An antibody Fv against a Paenibacillus transposase domain

The surface that this binder covered was mostly helical, with some adjoining loop, and mixed lysines and arginines with a glutamate and exposed hydrophobic side chains. It belonged to a Tn5 transposase dimerisation domain-containing protein from Paenibacillus.

Target sequence: MYSIIAIEILSLTYLARETPDASCALFFKQEEWQVLHRIANRTTVVPDVSPTIHEAVACLAKLGGFLGRKSDGEPGVKVIWKGLRELRIVFENWHSI

Starting Fv: VH: EVQLVQSGAEVKKPGESLKISCKGSGYTFTDYDIHWVRQAPGQRLEWMGSIDTDDGEPAYNQKFKDRFVFSLDTSVSTAYLQISSLKAEDTAVYYCARGVVSFLDYWGQGTTVTVSS VL: DIQMTQSPSSVSASVGDRVTITCSASQGIDYGLNWYQQKPGKAPKLLIYHAFIRQSGVPSRFSGSGSGTDFTLTISSLQPEDFATYYCQYYYDYTFTFGGGTKLEIK

Predicted structure:
């Protein structure tokens, strides 16, 4: 999942704005978006079909500390970056569960 | 190897000030926040707050807003905790820790501060 | 503010025993809860994060579970090196809160 992410973050946030309904599988492998979905939504159930880019970004923002309260507005790039960083740590330790 | 190395023990009198350093190594310092945690003798861990190492924005636990200042020198991968107007109840071990978002994965060895008359 | 109640405050157990430590929040928390081990005179060490994910290098005898308001750390077969104080910690709105700790004594 993690490598050189700066370009991917900009692309992900751009595409979330421009094509929010496209599949997140363009950026994430199945095991990656399944883990993201599970920890962001506190569930063991994963969708049959990959989440959209919009949904994946919302999950990443949540992992980055974004509460989504009415007064919080929209998540920024920094929150999404923090979410990717947390997901990377989770994924690196996933096999320990 | 991720490491956080803190400055040495301090013995101080009430009313004095001190500054604890926390130097990170083995990782990109500006990618992770630095948190400060206090533990008075025999007591629980107490979160004091954090500082965002990318933009220098501190966040303080409301209890620690008055006399405690977090700062950085990113050129040497170091965070600082400054305590002014020391009181006897400031006697504690002060830890720095690296924060991802919701948890603290690596901790410094702690800095013992003793404040007595 | 969310209050954390950690129990028991202390426990004495034998090598090989199964030990369970609980942490309860005054209201539900979104990310689950983190667990730390602290040995006397040492810094805390992360054991479990996001309620059930083991940190790298943590033995498999340590496991976490729970959701909503109630969370559990379990040591499936207690070892002599597990003598320590255990803390839970939660995250909410950019703030961290630690539980009161559980001192584990091994006899």
């Amino acid at each position: 999942m993690y490598s050189i992410i700066a370009i991917e973050i900009l692309s992900l946030t751009y595409l979330a704005r421009e094509t929010p309904d496209a599949s997140c599988a363009l950026f994430f492998k199945q095991e990656e978006w399944q883990v993201l979905h599970r920890i962001a939504n506190r569930t063991t159930v994963v969708p049959d079909v990959s989440p959209t880019i919009h949904e994946a970004v919302a999950c990443l923002a949540k992992l980055g500390g974004f509460l989504g309260r009415k007064s919080d507005g929209e998540p920024g790039v920094k929150v999404i970056w923090k979410g990717l960083r947390e997901l990377r740590i989770v994924f690196e330790n996933w096999h320990s569960i | 190897e991720v490491q956080l190395v803190q400055s040495g023990a301090e013995v101080k009198k009430p009313g004095e000030s001190l500054k604890i350093s926390c130097k990170g190594s083995g990782y990109t310092f500006t990618d992770y926040d630095i948190h400060w945690v206090r533990q008075a003798p025999g007591q629980r861990l107490e979160w004091m707050g954090s500082i965002d190492t990318d933009d220098g924005e501190p966040a303080y636990n409301q209890k620690f807003k008055d006399r405690f200042v977090f700062s950085l020198d990113t050129s040497v991968s170091t965070a600082y905790l400054q305590i002014s107007s020391l009181k006897a109840e400031d006697t504690a071990v002060y830890y720095c820790a690296r924060g991802v978002v919701s948890f603290l994965d690596y901790w410094g060895q702690g800095t013992t501060v003793t404040v007595s008359s | 503010d969310i209050q954390m109640t950690q129990s028991p405050s202390s426990v004495s157990a034998s090598v090989g025993d199964r030990v369970t430590i609980t942490c309860s929040a005054s209201q539900g928390i979104d990310y689950g809860l983190n667990w730390y081990q602290q040995k006397p005179g040492k810094a805390p060490k992360l054991l479990i994060y996001h309620a059930f994910i083991r940190q790298s290098g943590v033995p498999s005898r340590f496991s976490g579970s729970g959701s909503g308001t109630d969370f559990t750390l379990t040591i499936s077969s207690l070892q002599p090196e597990d003598f320590a104080t255990y803390y839970c910690q939660y995250y909410y709105d950019y703030t961290f809160t630690f539980g009161g700790g559980t001192k584990l004594e091994i006899k």

The structures were models, and every effect on binding described here was calculated, not measured. Binder residues are marked VH or VL and numbered sequentially along each chain; unmarked residues are the target's. At the outset, VH aspartates paired with K78 and K82, CDR-H3 lay over E86, and CDR-L2 covered V90, W94 and I97. Each step was compared with the running best, initially the starting Fv, and only helpful swaps were carried forward.

The first step combined VH V101→T with VL F52→G and was predicted to be harmless. The threonine hydrogen-bonded to E86 and the L63 backbone, while the glycine gave up the phenylalanine's packing on I97. Neighbouring CDR-H3 contacts also slipped, so gains and losses may have cancelled.

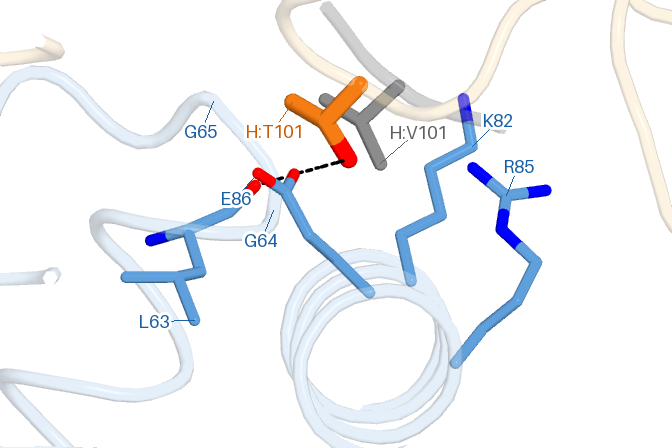
VH V101→T near L63, G64 and E86, with the old side chain gray, the new one orange and target residues blue. Throughout, dashed lines are the polar contacts of just the one model drawn; some don't hold up in repeat predictions, and the text doesn't count them.

VL R54→T made no appreciable difference to predicted binding. The arginine had lain against S96 and hydrogen-bonded to its backbone, whereas threonine only grazed N93. That contact near the target's C terminus seemed dispensable.

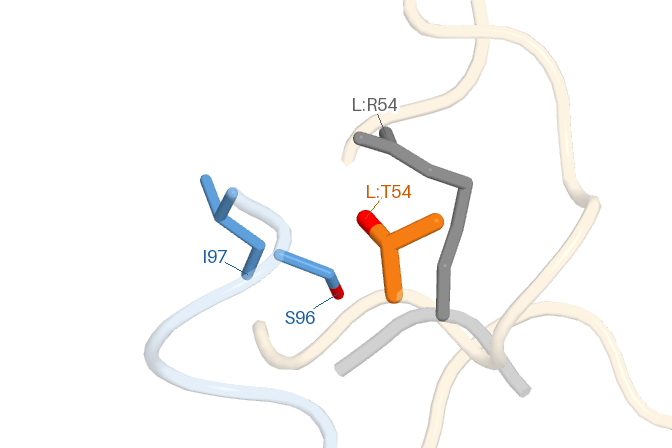
VL R54→T beside S96 and I97.

The swap VH D33→G was predicted to be harmless, although it removed a salt bridge to K82. Charged groups pay to shed water when they pair, which may explain why this bridge was worth little.

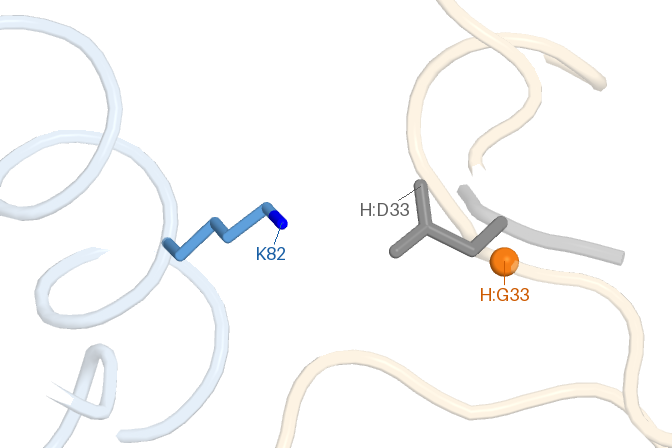
VH D33→G next to K82.

With VL S56→A, the prediction was unchanged. A backbone hydrogen bond to N93 faded to a light touch, and VL Y31 lost its bond to the K62 backbone. Neither appeared essential.

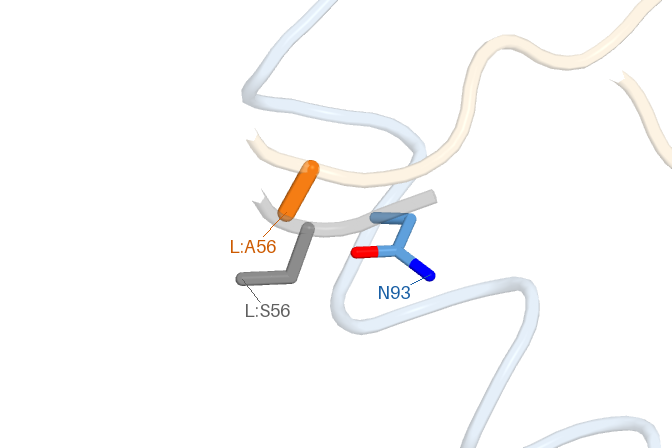
VL S56→A beside N93.

Together, VH S102→Y and VL Y31→T were predicted to be helpful, and they gave a new running best. VH S102 had hydrogen-bonded to E86; the larger tyrosine packed on L63 and bonded to the K62 backbone. VL Y31 had previously held that backbone, and its smaller replacement made a backbone hydrogen bond with R42 instead. The site at K62 thus passed from a VL tyrosine to a VH tyrosine, though this step could not divide the credit between the swaps.

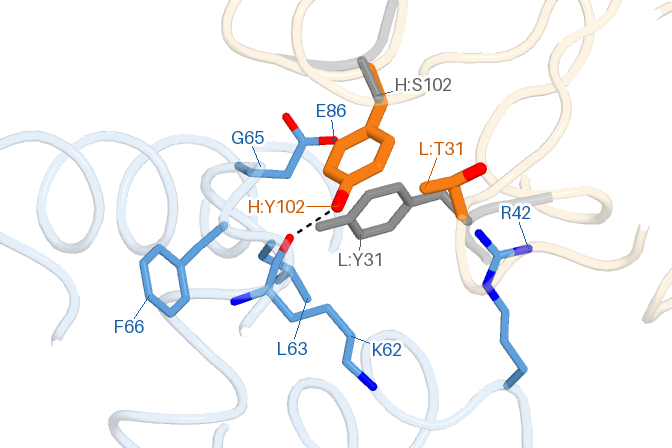
VH S102→Y and VL Y31→T around R42, K62, L63 and E86.

VH Y102→F came out as harmless in the prediction. Without the hydroxyl, the bond to K62 disappeared, but the ring packed against L63, G65 and E86. This suggested that an aromatic ring was sufficient here.

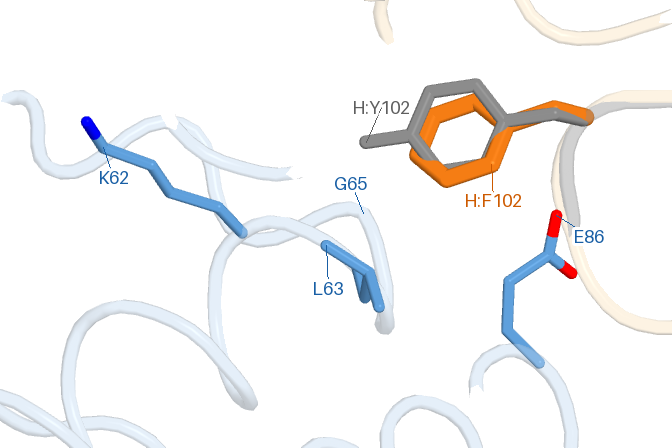
VH Y102→F among K62, L63, G65 and E86.

Pairing VH D31→N with VL L33→I left predicted binding about where it was. The neutral asparagine still rested on R85 but lacked the aspartate's salt bridge and its contact with W81. VL L33 had only brushed R42, and isoleucine made no lasting contact. Another ion pair therefore looked optional.

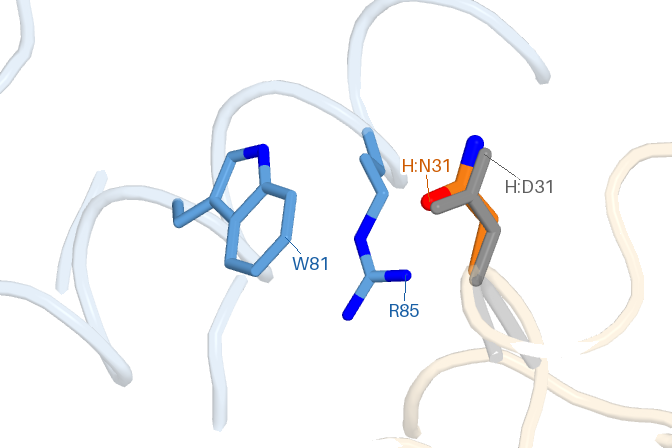
VH D31→N near W81 and R85.

VH V101→Y was predicted to be severely harmful. Valine had fitted against G64 and K82, but with tyrosine the complex could not be modelled with confidence. No new contacts could be trusted; the likeliest reading was that a space accepting valine or threonine had no room for a large ring.

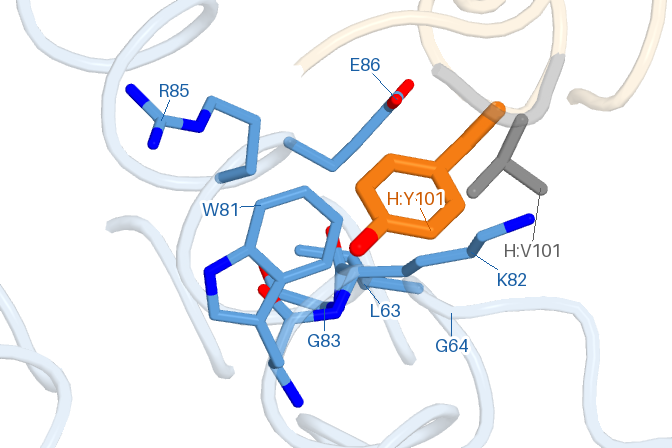
VH V101→Y laid onto the earlier design's pose, among L63, G64, K82 and E86.

The next swap, VL A51→D, was predicted to be helpful and joined the running best. Alanine had made no persistent contact, whereas aspartate formed a salt bridge with R42. VL T31 lost its backbone bond to that arginine, while VL I53 gained packing on I97 and VL S56 regained its bond to N93. Giving the arginine a charged partner was the probable source of the benefit.

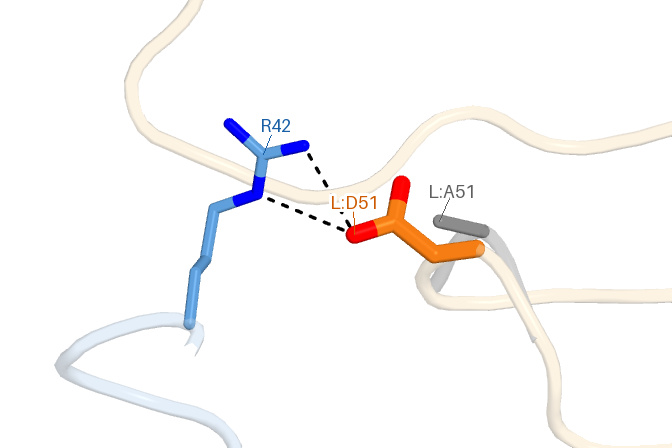
VL A51→D beside R42.

Predicted binding suffered when VL F52→L and VL S56→Y were made together, a harmful step. Leucine failed to keep the phenylalanine's packing on W94 and I97, while tyrosine preserved the backbone bond to N93. Lost hydrophobic cover was a plausible cause, but neither swap was tested alone.

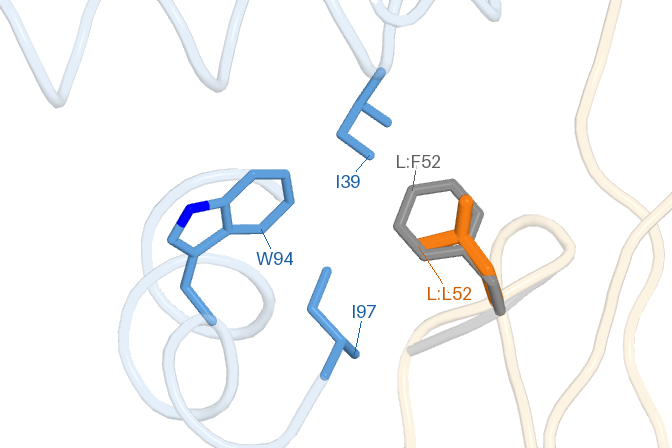
VL F52→L facing I39, W94 and I97.

The reversion VL T31→Y was predicted to be harmful. Threonine had sat lightly against R42 and K62. The restored tyrosine packed on L67 rather than returning to K62, and VL F71 lost contact with R42. With VH Y102 and VL D51 in place, the smaller residue apparently fitted better.

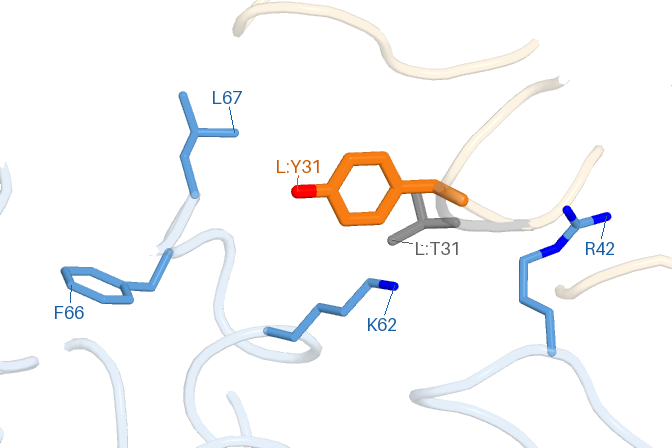
VL T31→Y among R42, K62 and L67.

A step combining VL Y49→L and VL Y91→E was harmful in the model. VL Y49, a framework residue, had packed on I89 and V90 and hydrogen-bonded to N93 and the I89 backbone; leucine kept only the V90 contact. VL Y91 had merely skimmed G65, and glutamate found no steady partner. The larger contact loss was at VL 49, although the glutamate could also have contributed.

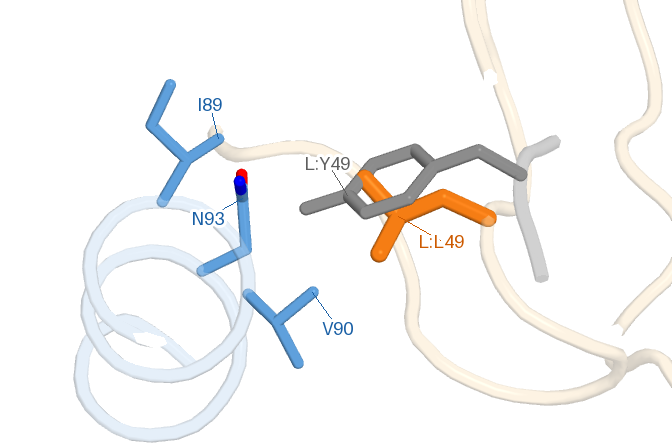
VL Y49→L against I89, V90 and N93.

VL D51→N was predicted to be harmful. Asparagine has nearly the shape of aspartate but no charge, and the salt bridge to R42 dwindled to a faint contact. Backbone bonds from CDR-L1 rearranged, and VL F71 left the arginine. The comparison pointed to the negative charge as the useful feature.

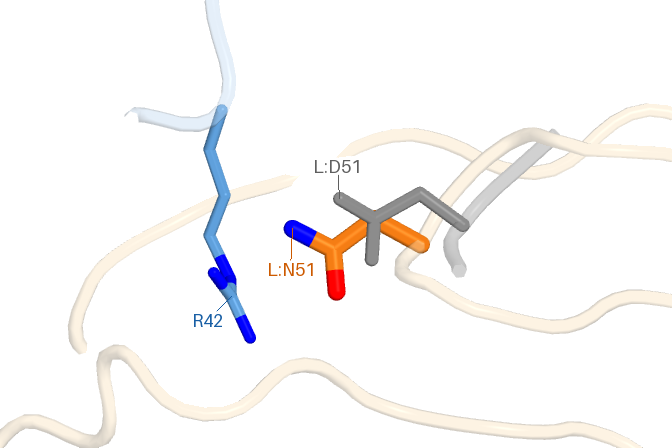
VL D51→N next to R42.

For VL F52→M, the predicted effect was harmless. Methionine packed on W94 and I97 as phenylalanine had. Its long, flexible side chain could apparently reach a patch that the branched leucine had missed, so aromaticity did not seem necessary.

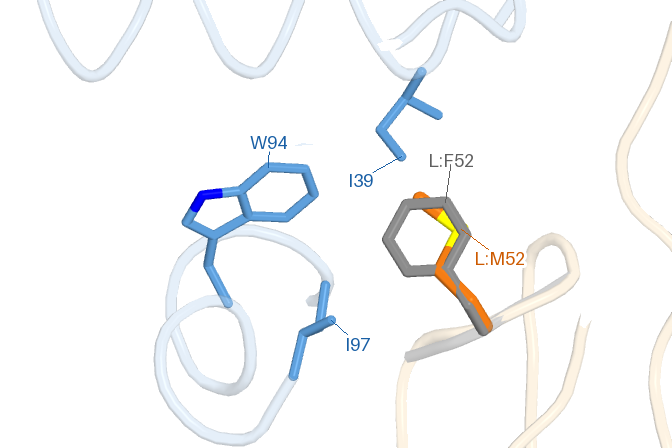
VL F52→M facing I39, W94 and I97.

The model rated VL D51→Y as harmful. The ring lay against R42 in place of the salt bridge, while VL Y49 lost its hold on I89 and VL F52 left I97. Packing on the arginine seemed a poor substitute for balancing its charge.

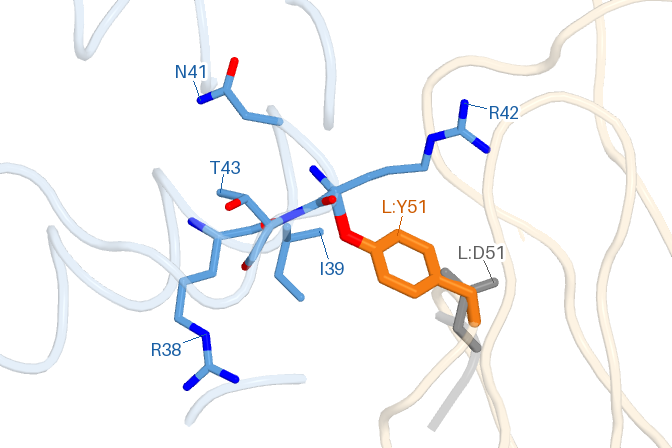
VL D51→Y near R38, I39 and R42.

Made jointly, VL S56→I and VL D93→P were predicted to be harmful. Isoleucine lost the backbone bond to N93, and proline lost both the aspartate's packing on L67 and its salt bridge with R69. Since alanine at VL 56 had shed the same bond harmlessly, suspicion fell on the proline, which also constrains a loop. The step did not isolate it, however.

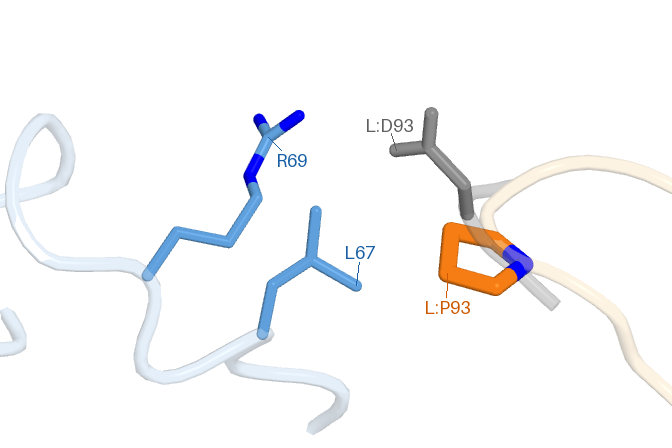
VL D93→P beside L67 and R69.

VH V100→Y was predicted to be helpful and was kept. Valine had touched K82, R85 and I89; tyrosine spread across R85, E86 and I89, and VH V101 recovered its backbone bond to E86. A broad ring probably covered this helix face better, lying on the hydrocarbon portions of the charged side chains. The same substitution had disrupted the model just one position along.

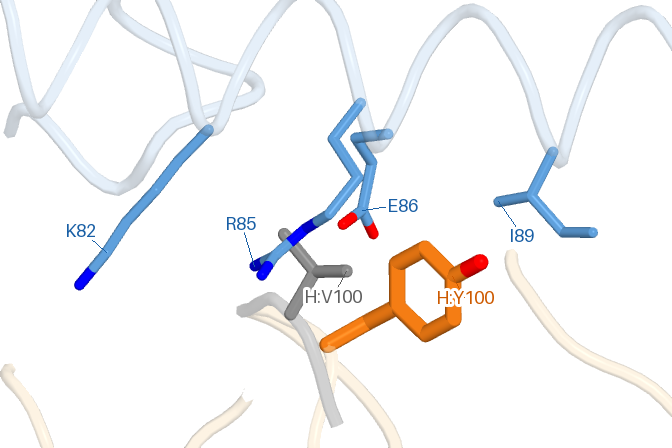
VH V100→Y over K82, R85, E86 and I89.

VH V101→T with VL Y91→R gave a helpful step in the prediction and became the running best. Threonine kept the valine's contact with G64 and backbone bond to E86, while adding packing on L63 and hydrogen bonds to E86 and the L63 backbone. VH Y102 gained a backbone bond to E86, and VH F103 packed on E86 and I89. The arginine, like the tyrosine before it, scarcely met G65. The visible gains lay in CDR-H3, but the threonine was never tried alone and had brought no net benefit in its earlier pairing, so the credit stayed with both swaps.

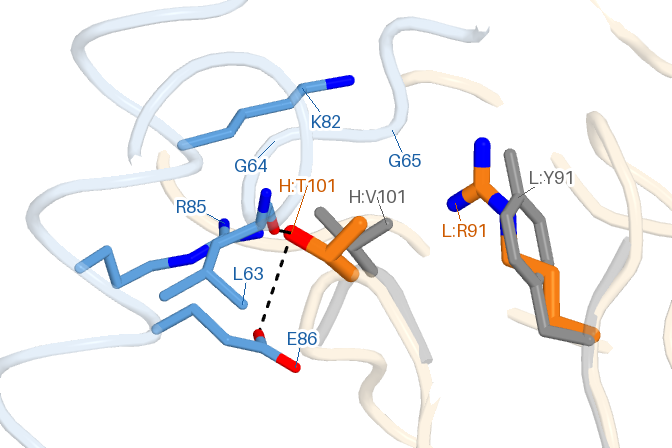
VH V101→T and VL Y91→R around L63, G64, G65 and E86.

The best design overall carried VH V100→Y, V101→T and S102→Y, with VL Y31→T, A51→D and Y91→R. Its interface was modelled confidently, and it was predicted to bind far better than the starting Fv.

Final Fv: VH: EVQLVQSGAEVKKPGESLKISCKGSGYTFTDYDIHWVRQAPGQRLEWMGSIDTDDGEPAYNQKFKDRFVFSLDTSVSTAYLQISSLKAEDTAVYYCARGYTYFLDYWGQGTTVTVSS VL: DIQMTQSPSSVSASVGDRVTITCSASQGIDTGLNWYQQKPGKAPKLLIYHDFIRQSGVPSRFSGSGSGTDFTLTISSLQPEDFATYYCQYRYDYTFTFGGGTKLEIK

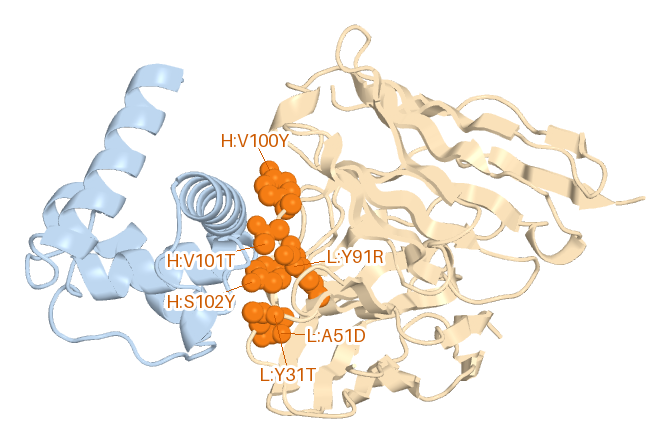
The whole final complex, with the target pale blue, the binder pale orange and side chains that differ from the start as orange spheres.

For this target, the predictions favored a closely fitted CDR-H3 around E86: a broad ring at VH 100 over R85 and I89, a compact residue at VH 101 against G64, and an aromatic ring at VH 102 on L63. They also favored a negative charge at VL 51 for R42 and a small residue at VL 31. The hydrophobic helix face suited tyrosine at VL 49, covering I89 and V90, and phenylalanine or methionine at VL 52, reaching W94 and I97. VL H50 bonded to E86 and VH D52, D54 and D55 paired with K78 in the final model, but these positions were never varied.

The predictions argued against a large ring at VH 101, tyrosine at VL 31 and loss of the charge at VL 51. Less certainly, because the swaps came in pairs, they discouraged leucine at VL 49 or VL 52, bulky residues at VL 56, glutamate at VL 91 and proline at VL 93. Salt bridges had to be judged individually: those to K82 and R85 could be given up with little predicted cost, whereas the one to R42 was worth keeping.